Scientist: The target is a carrier domain-containing protein from unclassified Porticoccaceae: MNTPDVISTTVYDLILASPMTKIKDVEPEHVLSEIKMDSLEKLSMAMDLEETFEIDMSDEDIEGFETVSDVITYLQRAVKSSD

The starting nanobody is: EVQLVESGGGLVQAGGSLRLSCAASGFTVSKNAMYWYRQAPGKEREWVAAIDKRGRTVYADSVKGRFTISRDNSKNTVYLQMNSLKPEDTAVYYCNVKLIEPPRGFWAYWGQGTQVTVSS

The two are predicted to dock like this:
């Protein structure tokens, strides 16, 4: 597996730290809307990720996230290009 | 030690205004996204407003145009200016930050809350 564990773990931790989610474990296949990550919670998650990884996310990119894996894949690409 | 202390709540008539303060210690407000949440009796806690480290602000639709989040970096304090208050704004208001705490990653910190009561 060539996916960096740090990016995935960070995304999982942020989702689990949200007061709105009720799940015990986060998986890449989880659909964000089904785990209570609505538009506002997605934006909150994105703001925290932007600060953590020192990147910028557009509103269009954030609105396009449907699954946890979409977020992880985006970050993997964005972190590489900012190197 | 990380602490968040909310103040400025109170009783106000509909149409009135209040300014809430969140005094922070143990971390730097200007380097983190800061959040306001609220919780009305018998309801789940809900997101209200956020300000990121670049100063970008975001609001829940129910408060847009009426509430303004801001910060004073010299006082390490975040504010929520609440105008045109409605009875449905009645809640305990909480300040929140998420910080990286090895080995766990992010950890959420909350203040004790400050009560806002809007009478009709």
């Amino acid at each position: 597996m060539n996916t960096p564990d740090v990016i995935s773990t960070t995304v999982y931790d942020l989702i689990l730290a949200s007061p709105m989610t009720k799940i015990k474990d986060v998986e890449p296949e989880h659909v964000l809307s089904e785990i209570k990550m609505d538009s506002l919670e997605k934006l909150s998650m994105a703001m925290d990720l932007e600060e953590t990884f020192e990147i910028d996310m557009s509103d269009e990119d954030i609105e396009g996230f449907e699954t946890v894996s979409d977020v992880i894949t985006y970050l993997q690409r964005a972190v590489k290009s900012s190197d | 030690e990380v602490q968040l202390v909310e103040s400025g709540g109170g009783l106000v008539q509909a149409g009135g205004s209040l300014r809430l303060s969140c005094a922070a210690s143990g971390f730097t407000v200007s380097k983190n996204a800061m959040y306001w949440y609220r919780q009305a009796p018998g309801k789940e806690r809900e997101w209200v407003a956020a300000i990121d480290k670049r100063g970008r602000t975001v609001y829940a639709d129910s408060v847009k145009g009426r509430f303004t989040i801001s910060r004073d970096n010299s006082k390490n304090t975040v504010y929520l200016q609440m105008n045109s208050l409605k009875p449905e704004d009645t809640a305990v208001y909480y300040c929140n930050v998420k910080l990286i705490e090895p080995p766990r990653g992010f950890w959420a910190y909350w203040g004790q809350g400050t009560q806002v009561t809007v009478s009709s």

Colleague: All structures and binding effects here are predictions from modelled interfaces, not measurements.

Scientist: Numbering sequentially along each chain, what's the verdict on the binder mutation Arg104Ser?

Colleague: Neutral, with predicted binding about unchanged. Arginine and serine at this CDR3 position both only graze target Asp13, so the charge seems to contribute little. The parent sequence keeps arginine.

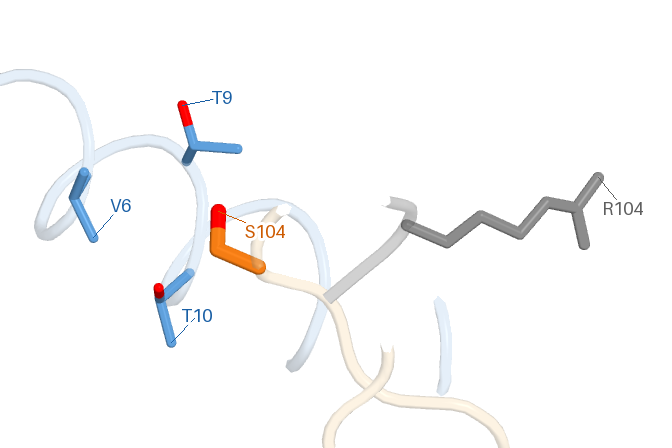
Arg104Ser near target Val6, Thr9 and Thr10, with the old binder overlaid on the new pose, old side chain gray, new orange and target blue. Dashes in these pictures mark polar contacts in a single prediction; only those that persist from model to model count as bonds in the text.

Scientist: Do Asn32Ser, Asp52Tyr and Lys98Leu together hold the target more firmly?

Colleague: No, less firmly, by prediction. In the parent sequence, Asn32 brushes target Glu51, Asp52 rests against target Met47, and Lys98 forms a salt bridge with target Asp48. Leucine cannot keep that bridge, which may matter, but the mutant has no reliable pose to confirm it.

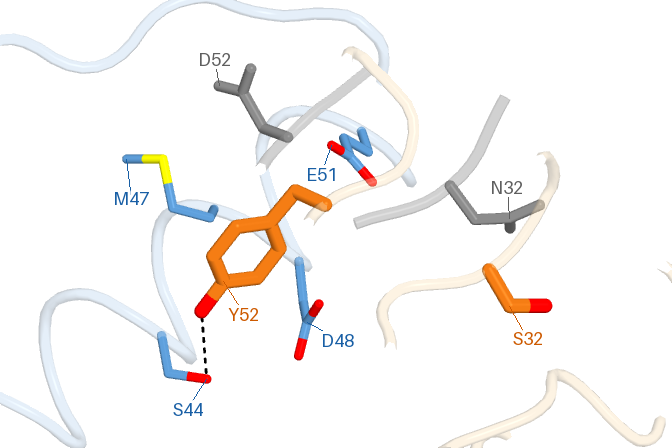
Asp52Tyr and Asn32Ser with target Ser44, Met47, Asp48 and Glu51.

Scientist: Any binding benefit from Arg54Ser?

Colleague: Yes, a predicted benefit, and it enters the parent sequence. This CDR2 arginine pairs with target Asp56, whereas serine makes no lasting contact. Elsewhere, binder Tyr35, Ile100 and Pro102 gain packing against target Asp48, Leu14 and Val6, respectively, which may outweigh the lost salt bridge.

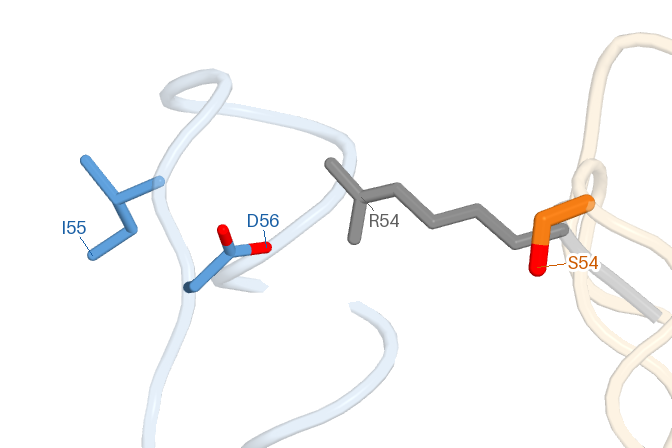
Arg54Ser with target Ile55 and Asp56.

Scientist: Would a mutant with Ala33Val, Asp52Lys and Val58Met lose grip?

Colleague: Yes, its modelled grip loosens. Val33 trades alanine's backbone hydrogen bond to target Glu51 for packing, Lys52 bridges to target Glu50, and Met58 reaches target Met47 as well as Leu43. However, binder Arg45 leaves target Pro19, and binder Lys98 and Ile100 leave target Leu14. Those losses may exceed the local gains.

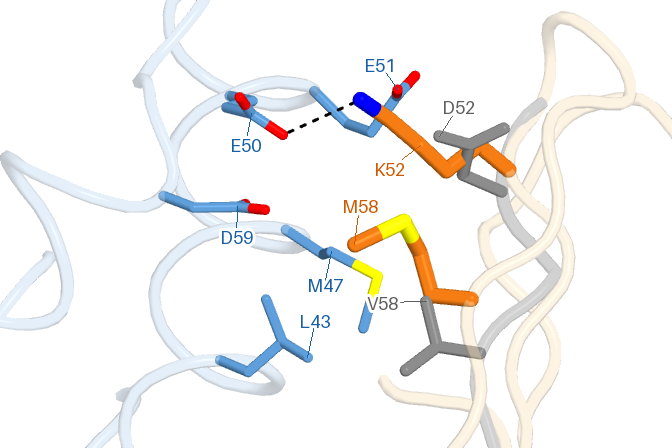
Asp52Lys and Val58Met with target Leu43, Met47, Glu50 and Glu51.

Scientist: Describe the binding consequence of Tyr35Ser, Ala50Leu and Val58Leu.

Colleague: Decline. The predicted loss is large, with no dependable pose. Binder Tyr35, in CDR1, packs and hydrogen-bonds with target Ser44 and Asp48, while Ala50 and Val58, in CDR2, touch target Met47 and Leu43, respectively. Serine may leave a gap and the leucines may crowd the helix, but their effects can't be separated.

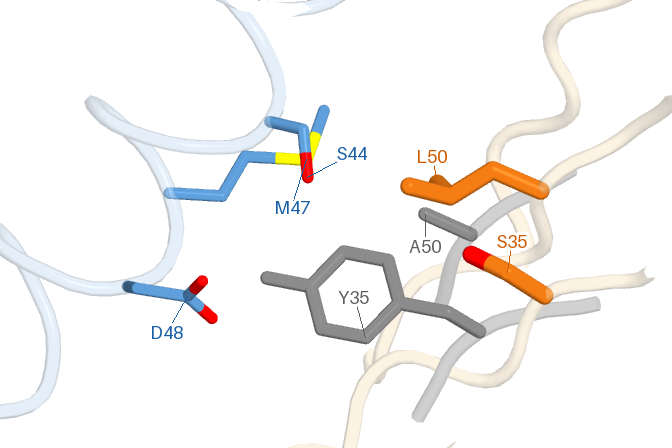
Tyr35Ser and Ala50Leu with target Ser44, Met47 and Asp48.

Scientist: What's the verdict on Asp52Lys alone?

Colleague: Unfavourable, with much weaker predicted binding. Binder Asp52 lies against target Met47 and near the like charge of target Glu51, so reversing its charge looks attractive. Yet the mutant can't be placed confidently, and the contacts don't explain the loss.

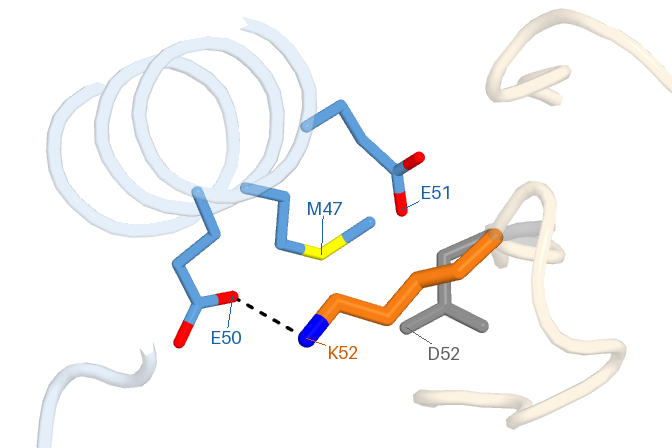
Asp52Lys with target Met47, Glu50 and Glu51.

Scientist: I'm curious whether Val58Met alone binds more firmly than the parent sequence.

Colleague: No, it is expected to bind less firmly. Compact, branched valine sits against target Leu43. The longer, more flexible methionine may fit there less neatly, though its placement is uncertain.

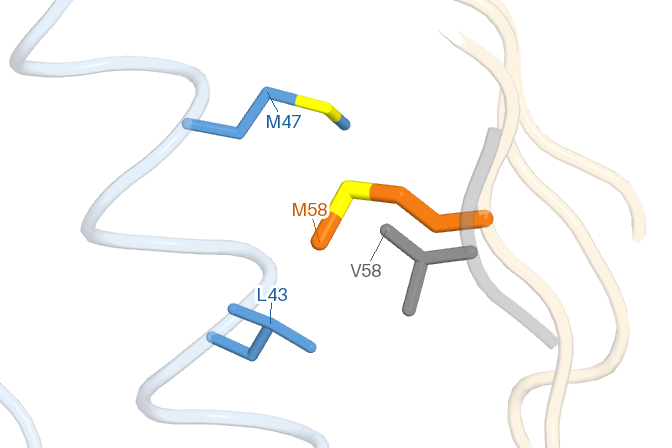
Val58Met with target Leu43 and Met47.

Scientist: Any benefit from Ile51Phe?

Colleague: None. It's a predicted liability. This CDR2 isoleucine scarcely reaches target Met47, and the mutant has no trustworthy pose. A bulky ring might disturb the binder's own loop, but target contacts offer no explanation.

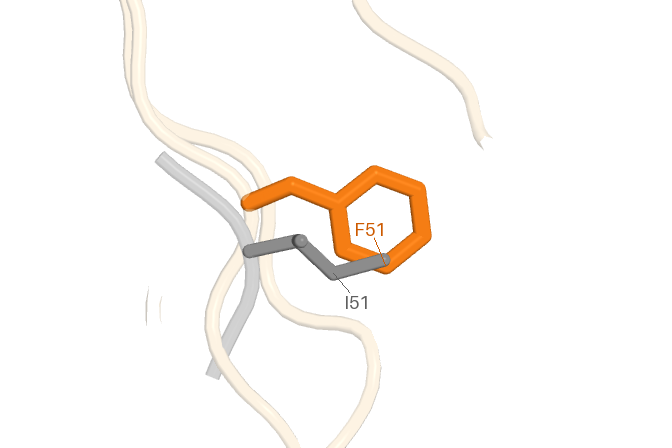
Ile51Phe, with no target residue close enough to draw.

Scientist: If the Asp52Asn mutant were made, would it lose grip?

Colleague: Yes, its computed grip loosens. Asparagine still touches target Met47 and removes the negative charge near target Glu51. Other contacts shift: binder Val58, Lys98 and Phe106 gain packing, but binder Tyr37 loses its hydrogen bond to target Glu41, and CDR3's Ile100 and Pro102 leave target Leu14 and Val6. Relieving repulsion apparently isn't enough.

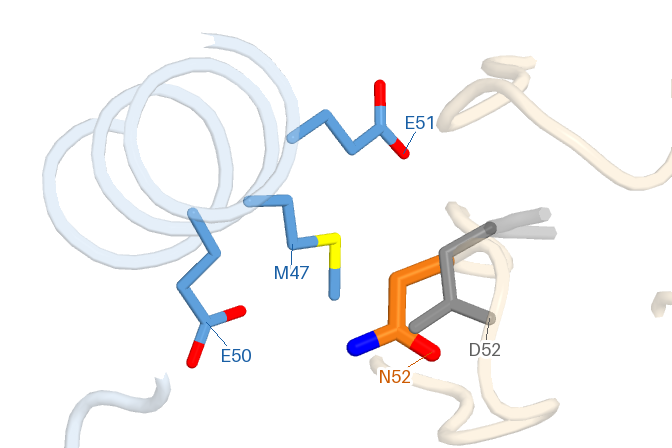
Asp52Asn with target Met47, Glu50 and Glu51.

Scientist: And Asp52Thr?

Colleague: Decline, as a prediction. Threonine also removes the charge beside target Glu51, but without a reliable pose it is unclear whether packing against target Met47 survives. The parent sequence keeps aspartate.

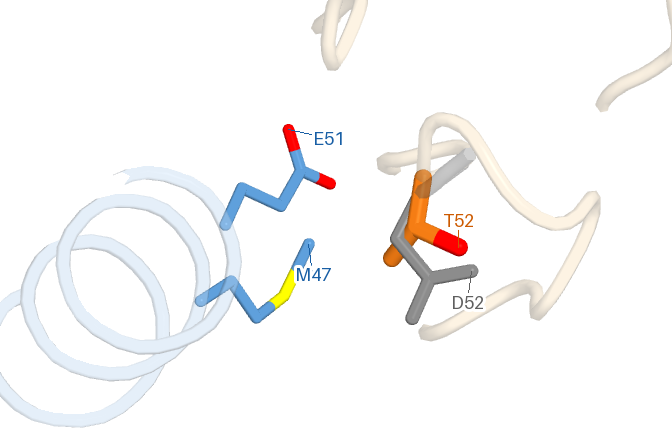
Asp52Thr with target Met47 and Glu51.

Scientist: What's the verdict on Ala33Val, Tyr35His and Asp52Lys together?

Colleague: Favourable: predicted binding improves greatly, and all three join the parent sequence. Val33 replaces a backbone hydrogen bond with packing against target Met47 and Glu51. The smaller His35 keeps tyrosine's hydrogen bond to target Asp48 but not the one to target Ser44, which now bonds to binder Tyr37. Lys52 pairs with target Glu50. Some packing against target Leu14 and Leu43 is lost.

Since Asp52Lys fares poorly alone, and with Ala33Val and Val58Met, histidine may let the other two settle against the helix. No mutant isolates that contribution.

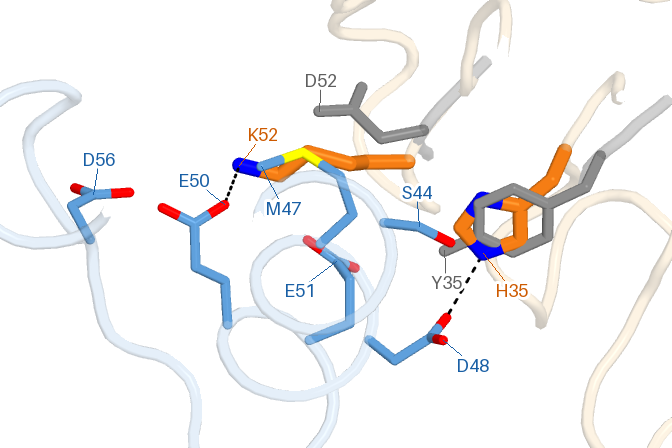
Tyr35His and Asp52Lys with target Ser44, Met47, Asp48, Glu50 and Glu51.

Scientist: Do Val33Ile, His35Tyr and Lys52Asn leave the target bound more firmly?

Colleague: No, far less firmly in the prediction, and the pose is uncertain. Asparagine cannot retain lysine's salt bridge to target Glu50. Isoleucine adds bulk where valine meets target Met47 and Glu51, as does tyrosine where histidine meets target Ser44 and Asp48. Any of these could contribute.

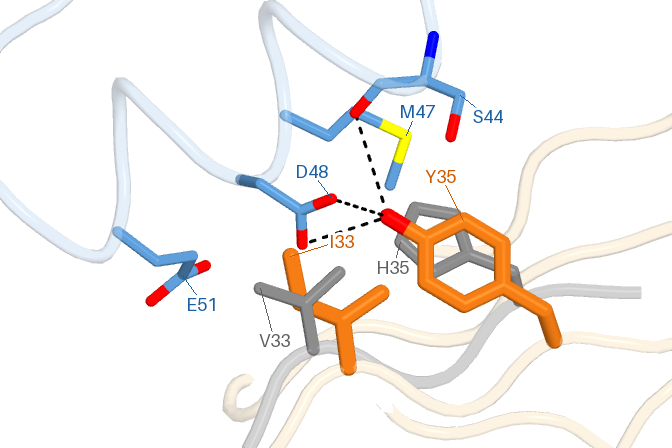
Val33Ile and His35Tyr with target Ser44, Met47, Asp48 and Glu51.

Scientist: Any binding benefit from Lys53Ser?

Colleague: Yes, a predicted benefit, so it carries forward. This CDR2 position keeps its backbone hydrogen bond to target Glu51 and exchanges lysine's packing for another hydrogen bond to that glutamate. Binder Lys52 also stops leaning on it. A short hydroxyl side chain seems to suit this spot better than a long, charged one.

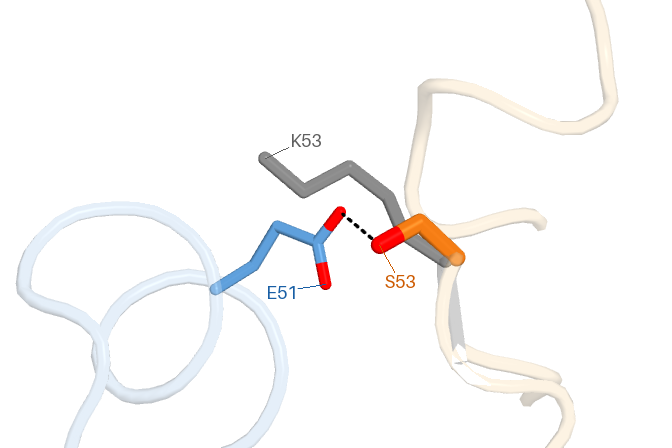
Lys53Ser with target Glu51.

Scientist: Would a mutant with Val33Thr, Val58Ile and Lys98Ser lose grip?

Colleague: Yes, its modelled grip loosens sharply. Thr33 hydrogen-bonds to target Glu51 but gives up valine's packing there and against target Met47. Ile58 touches that methionine much as valine does. Ser98 only skims target Leu14 and Asp48, losing lysine's salt bridge to the latter and its contact with target Ala17. The lost bridge and packing are both plausible causes.

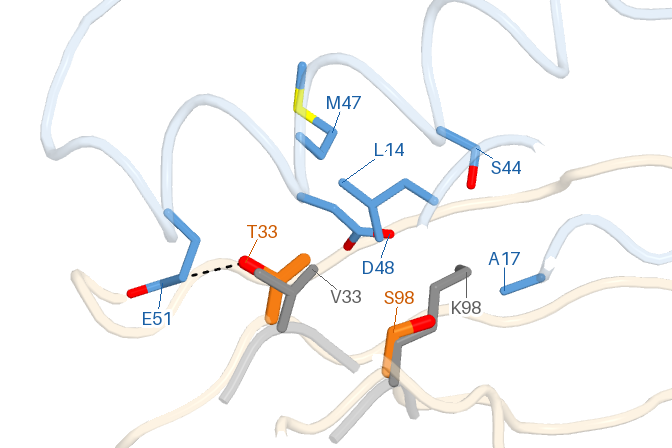
Val33Thr and Lys98Ser with target Leu14, Ala17, Met47, Asp48 and Glu51.

Scientist: Describe the consequence of Pro102Leu.

Colleague: Improvement. Predicted binding strengthens, and the mutation joins the parent sequence. By now this CDR3 proline has no consistent target contact, whereas leucine nestles against target Val6, Thr52 and Phe53. Covering that largely nonpolar patch probably explains the gain. Binder Phe106 also takes over from Lys98 against target Ala17.

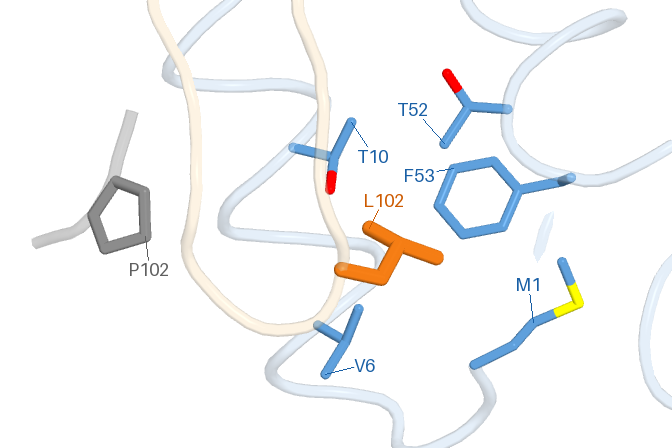
Pro102Leu near target Val6, Thr52 and Phe53, with the old binder overlaid on the new pose.

Scientist: What's the verdict on Lys52Phe?

Colleague: Unfavourable, with far weaker predicted binding, so lysine stays. Phenylalanine touches target Met47 and Glu50 but cannot form lysine's salt bridge. Binder Val33 also loses target Met47, binder Ser53 its backbone bond to target Glu51, and binder Glu44 its bridge to target Lys22. The ring seems to unsettle the wider interface.

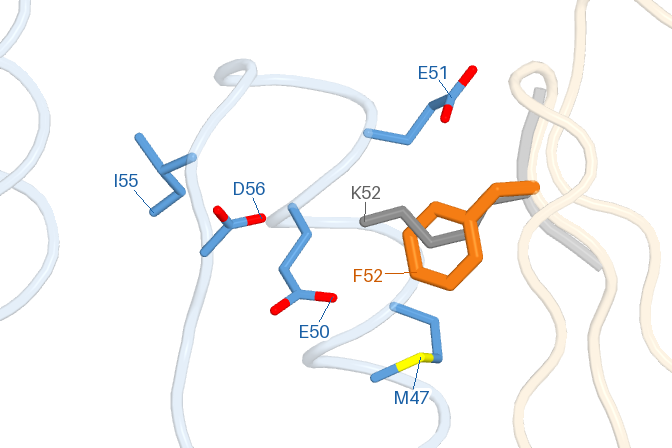
Lys52Phe with target Met47, Glu50, Glu51, Ile55 and Asp56.

Scientist: Which design is best overall?

Colleague: The one carrying Ala33Val, Tyr35His, Asp52Lys, Lys53Ser, Arg54Ser and Pro102Leu, which has a confidently modelled interface and is predicted to bind far better than the start: EVQLVESGGGLVQAGGSLRLSCAASGFTVSKNVMHWYRQAPGKEREWVAAIKSSGRTVYADSVKGRFTISRDNSKNTVYLQMNSLKPEDTAVYYCNVKLIELPRGFWAYWGQGTQVTVSS

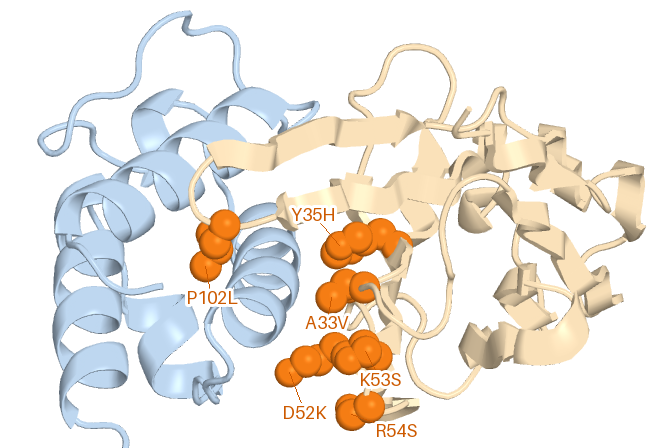
The final complex, with the target pale blue, the binder pale orange and side chains that differ from the start as orange spheres.

Scientist: So what does this target want from a binder?

Colleague: The predictions favour well-placed polar partners along its acidic helix: binder His35 and Lys98 for target Asp48, binder Lys52 and Arg56 for target Glu50, and binder Ser53 for target Glu51, with a small serine at binder position 54.

They also favour nonpolar cover: binder Val33 and Val58 around target Met47, binder Leu102 against target Val6 and Phe53, and binder Phe106 over target Leu14. In the framework, Trp47 meets target Leu40 and Leu43, while Tyr37 and Trp110 meet target Pro19.

They argue for keeping binder Val33, His35 and Lys52 together, because charge matching alone doesn't help. They disfavour phenylalanine at binder position 51 or 52, methionine at 58 and, less certainly because other mutations accompany these changes, removing Lys98 or shrinking position 35 to serine.